Student: The target is a bacterial type II secretion system protein E domain-containing protein, with this sequence: MYPEGKSIISQREMGIDTHSWDFALRGVLREDPDVVLVGEMRDPETIAAAITIAETGHLVFSTLHTNSAAQSIDRIIDSFPAAQQSQIKIQLAATLKGIVSQRLLPMISGGRIPAVEILLGTSAVSSIVRDGKTHLIDSVIQTSKDKGMIGIDSSLAALVLSGSISLETGKSYSLHQDDFLRMVG

The starting binder is: MLIEIVDEEDDELSELAKEIAIKIAEKILIEAGKISKDYKIDGLELIGKEKNIKGYVLKIKKR

All structures and outcomes here are computed predictions, untested by experiment. What does Glu4Ile do in the binder's first strand?

Tutor: Predicted affinity rises. Glu4 offers only backbone hydrogen bonds, to target Ser62 and Leu64. In a shifted pose, Ile4 pairs with target Gly98 and Val100 and takes over from binder Ile3 in the pocket of target Met41, Leu64, Leu96 and Ile99. A nonpolar side chain probably permits this new strand alignment. The candidate becomes the template for further substitutions.

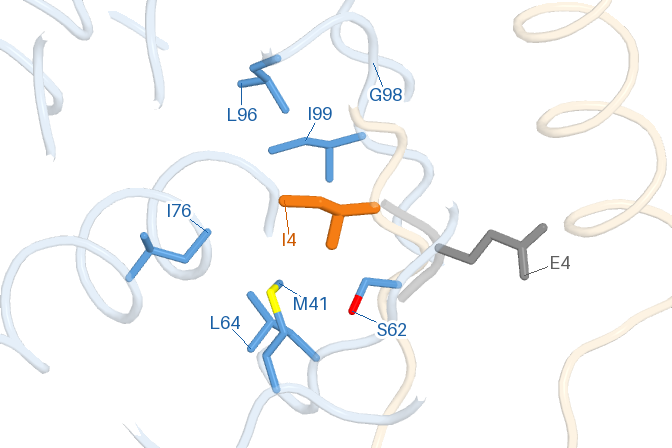
Glu4Ile, with the old side chain in gray, the new in orange, and target residues including Met41, Leu64, Leu96 and Ile99 in blue. Each close-up shows one of several predicted models, with close polar atoms joined by dashes; the description keeps to bonds found in a majority of the models.

Student: What about Leu29Met, in the helix?

Tutor: It is predicted to be neutral, so the template keeps leucine. Both side chains rest against target Leu59, and methionine also reaches target Val35. Either hydrophobic residue seems adequate for this patch.

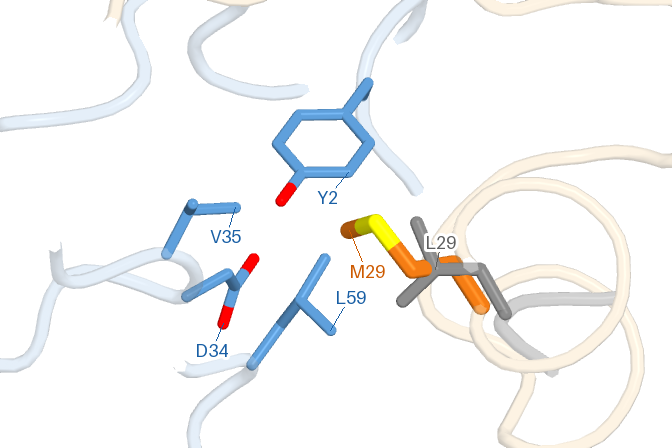
Leu29Met beside target Asp34, Val35 and Leu59.

Student: And Asp7Glu, at the end of the first strand?

Tutor: Predicted affinity holds steady, and Asp7 stays. Glutamate trades a side-chain hydrogen bond to target His65 for packing against it, and leaves target Gln102. The backbone bonds to target Leu64 and His65 persist, and may matter more.

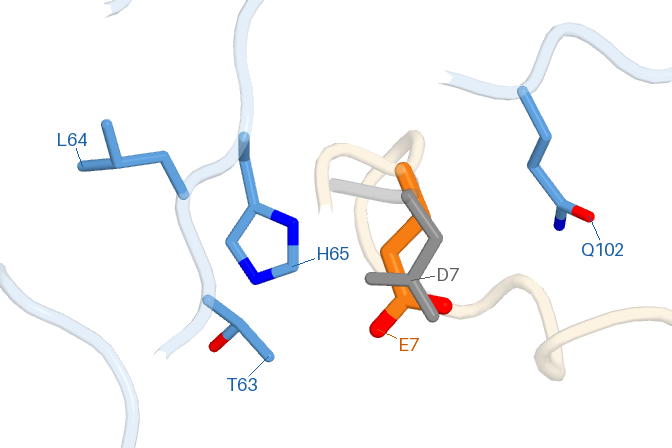
Asp7Glu with target Leu64, His65 and Gln102.

Student: How does Ile3Gln fare, in the same strand?

Tutor: This candidate is a poorer predicted binder and is set aside. Glutamine preserves the backbone pairing with target Val60 and Ser62 and the contact with Phe61, but loses target Leu59. Its polar amide probably suits that greasy surface less well than isoleucine does.

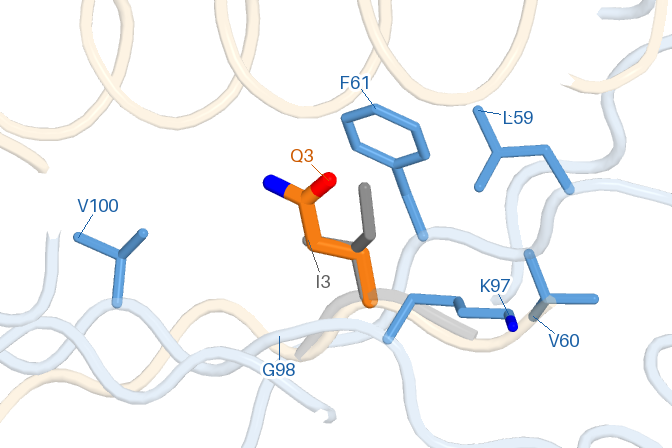
Ile3Gln near target Leu59, Val60 and Phe61.

Student: What happens with Glu8Trp, in the following loop?

Tutor: It performs about like the template in silico, so Glu8 remains. A salt bridge to target Arg103 gives way to a hydrogen bond with target Asn67 and packing against Asn67 and Tyr173. The gain and loss may cancel.

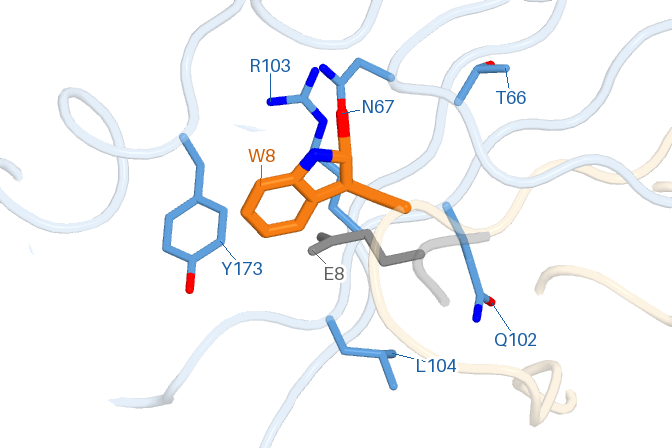
Glu8Trp among target Asn67, Arg103 and Tyr173.

Student: And Tyr56Thr, in the third strand?

Tutor: Predicted binding is essentially unchanged, and tyrosine is retained. Its ring lies against target Ile9 and Leu37, whereas the smaller threonine only grazes Leu37. Binder Leu44 and Leu58 come to meet target Phe61, perhaps compensating.

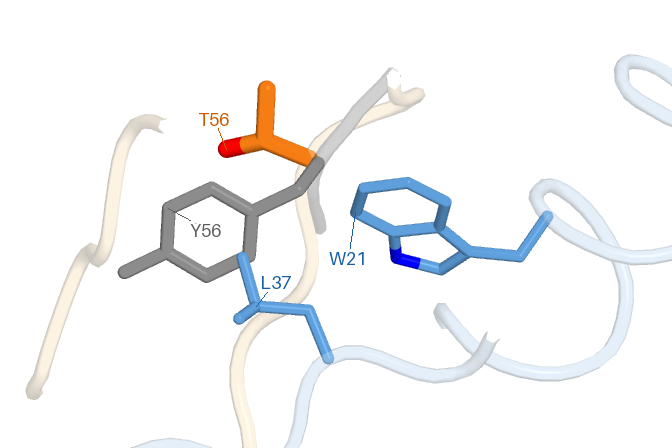
Tyr56Thr with target Trp21 and Leu37, the old binder overlaid on the new pose.

Student: What does Ile5Leu do in the first strand?

Tutor: It is predicted to boost binding. Both residues pair through the backbone with target Ser62 and Leu64, but leucine adds contact with target Phe61, as do binder Leu44 and Leu58. Branching farther from the backbone may help it fit against the ring. The template now carries Glu4Ile/Ile5Leu.

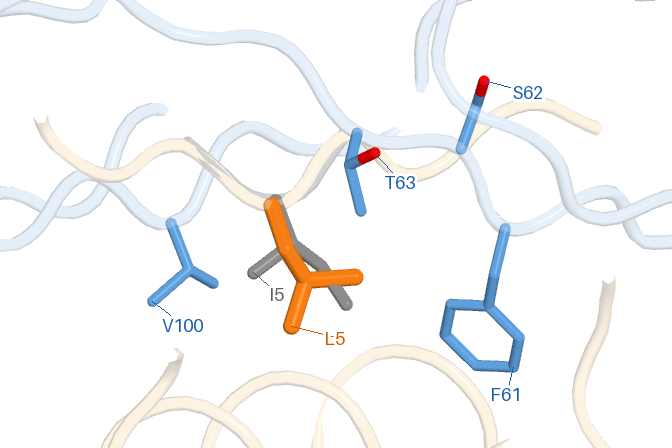
Ile5Leu beside target Phe61, Ser62 and Thr63.

Student: How does Leu5Val compare?

Tutor: Predicted affinity falls, so Leu5 stays. The pose changes: valine leaves target Phe61, lies against Thr66 and Ser101, and pairs with Val100 and Gln102 instead of Ser62 and Leu64. This resembles the starting alignment, suggesting that the shorter side chain holds the newer one less well.

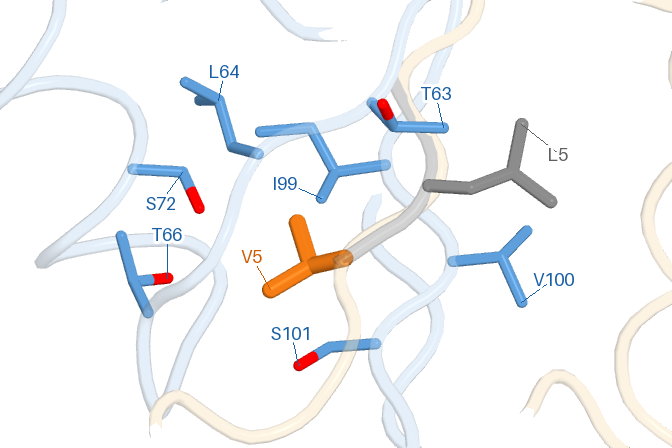
Leu5Val with target Thr66, Val100 and Ser101.

Student: And Leu5Asp?

Tutor: That candidate underperforms the template in silico and is dropped. The strand slips much as it does with valine. Aspartate forms hydrogen bonds with target Thr66, Ser68, Ser72 and Ser101, but these apparently cannot repay the lost Phe61 packing and the cost of stripping water from a charge.

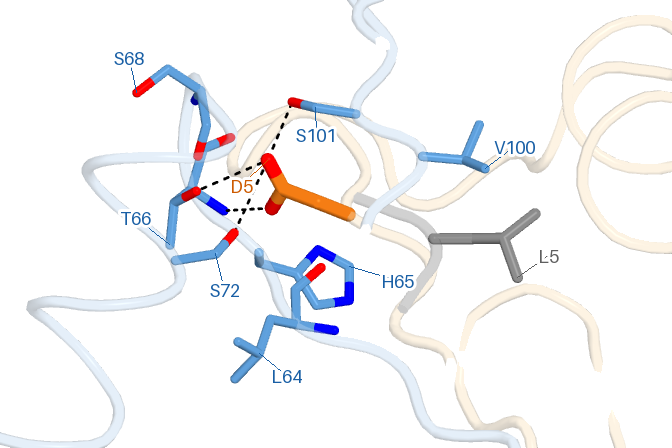
Leu5Asp among target Thr66, Ser68, Ser72 and Ser101.

Student: What about Val57Arg, in the third strand?

Tutor: It gives a far better predicted binder. Valine touches target Ile8, while arginine forms a salt bridge with target Asp34 and hydrogen bonds to the backbone of Glu31 and Asp32. Its long, positive side chain plausibly complements this acidic stretch. The pose also moves, bringing binder Leu44 onto target Val35 and binder Ile47 onto target Glu31 and Pro33, which may contribute. The template becomes Glu4Ile/Ile5Leu/Val57Arg.

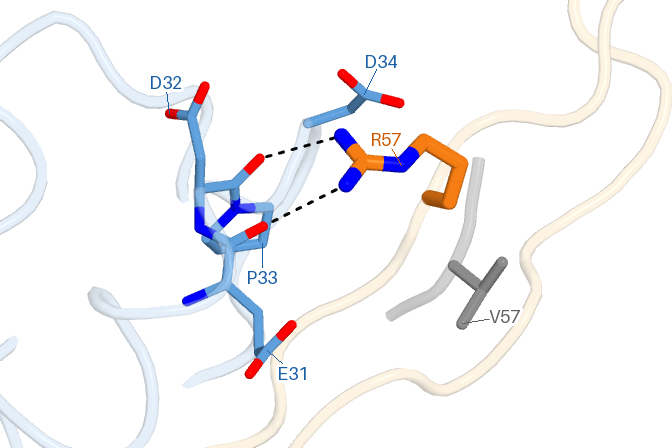
Val57Arg with target Glu31, Asp32, Pro33 and Asp34, the old binder overlaid on the new pose.

Student: How does Asn52Asp fare, in the loop before that strand?

Tutor: It is predicted to be deleterious and is not kept. Asn52 nestles against target Trp21 and Gly39, bonding to the Gly39 backbone, whereas aspartate finds no lasting partner. Those new contacts of binder Leu44 and Ile47 also vanish. A negative charge may be hard to accommodate in this snug spot.

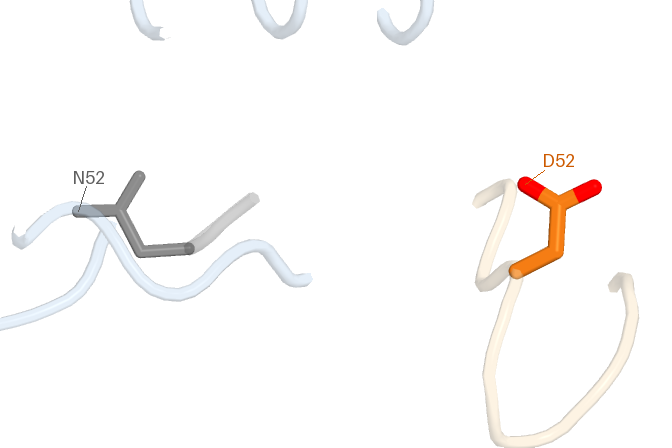
Asn52Asp, with the old binder overlaid on the new pose and no target residue near enough to draw.

Student: And Asp11Tyr, in the loop before the helix?

Tutor: Predicted affinity falls sharply, so the template keeps Asp11. Aspartate touches target Leu104 and forms a salt bridge with Arg112; tyrosine gives up both and lies against target His65. Hydrogen bonds from binder Asp7 to His65 and binder Glu12 to target Gln102 disappear too, suggesting that the small acidic residue positions the whole loop.

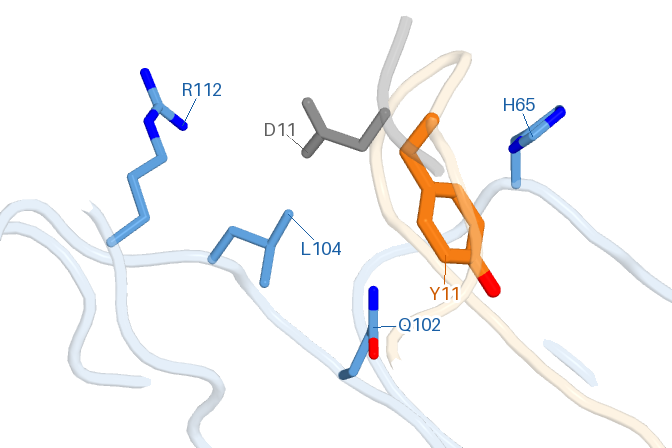
Asp11Tyr with target His65, Gln102, Leu104 and Arg112.

Student: What does reversing a charge with Asp7Arg do?

Tutor: The substitution is predicted to be neutral, and the template stands. Arginine gains a salt bridge to target Glu40 but loses hydrogen bonds to His65 and Thr66. Aspartate, glutamate and arginine all pair with the backbone of target Leu64, which may explain the tolerance.

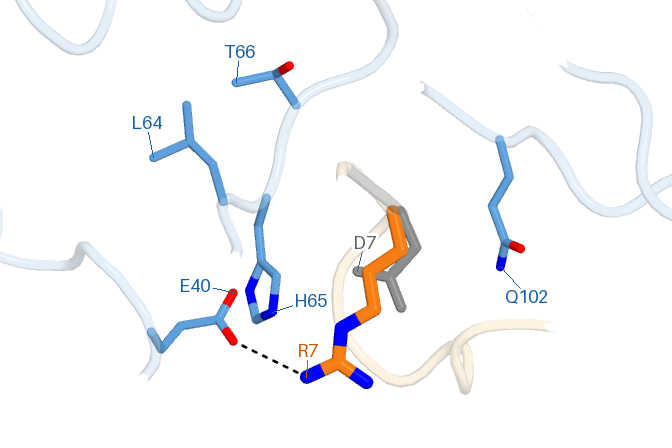
Asp7Arg near target Glu40, Leu64, His65 and Thr66.

Student: How about Ile4Lys?

Tutor: It is predicted to diminish binding greatly, and Ile4 stays. Lysine abandons the target's Met41 pocket and the pairing with Gly98 and Val100, making only backbone bonds to Ser62 and Leu64, as Glu4 does. The pocket appears to reject either charge.

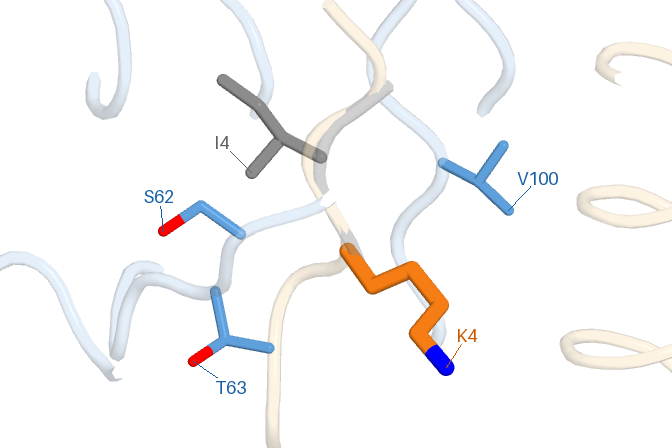
Ile4Lys with target Ser62, Thr63 and Val100, the old binder overlaid on the new pose.

Student: And Lys51Leu, in the loop between the second and third strands?

Tutor: Predicted affinity hardly moves, so Lys51 remains. Leucine replaces a hydrogen bond to target Ser20 with packing, and both residues touch target Ala24. Either arrangement seems to serve.

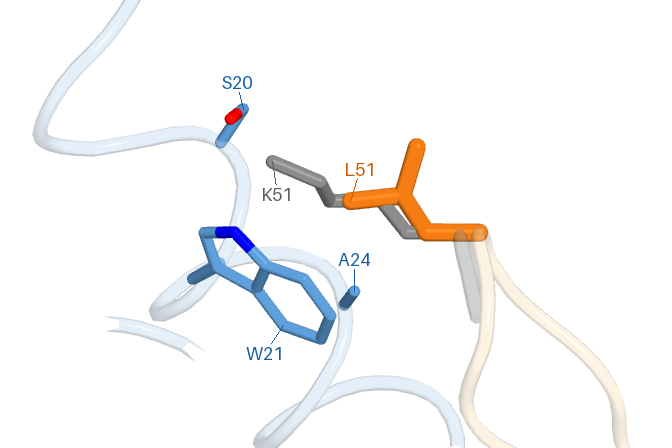
Lys51Leu beside target Ser20, Trp21 and Ala24.

Student: Which candidate is best overall?

Tutor: Glu4Ile/Ile5Leu/Val57Arg is a far better predicted binder than the start, with a confidently modelled interface. Its sequence is: MLIILVDEEDDELSELAKEIAIKIAEKILIEAGKISKDYKIDGLELIGKEKNIKGYRLKIKKR

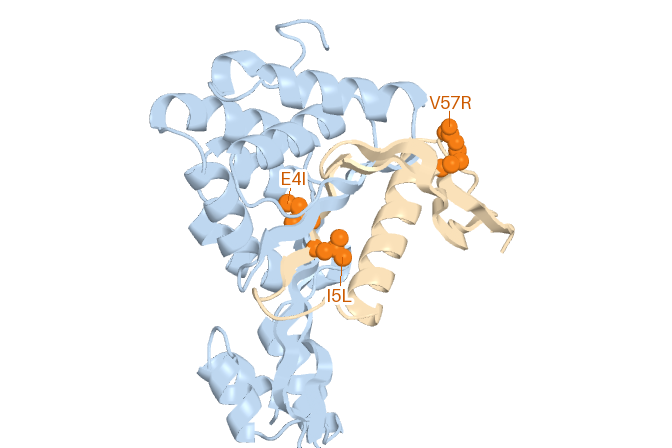
The final complex, with the target in pale blue, the binder in pale orange and the Glu4Ile/Ile5Leu/Val57Arg side chains as orange spheres.

Student: What does this target want from a binder?

Tutor: The predictions favor a first strand that pairs with target Val60 to Leu64 on one side and Gly98 to Gln102 on the other. Its central side chains should be nonpolar: binder Ile4 in the Met41 pocket, Ile3 against target Leu59 and Phe61, and Leu5 against Phe61. The helix adds hydrophobic packing, with binder Leu16 and Ile20 around target Val116, though no candidate tests those two.

Around this core, they favor matched polar groups: positive Arg57 by target Asp34, negative Asp11 by target Arg112, and neutral Asn52 by target Trp21 and Gly39. Binder positions 7, 8, 29, 51 and 56 tolerate the substitutions tried. The changes to avoid are a charge at 4, a polar residue at 3, a shorter or acidic side chain at 5, an acid at 52, and a bulky aromatic in place of the acid at 11.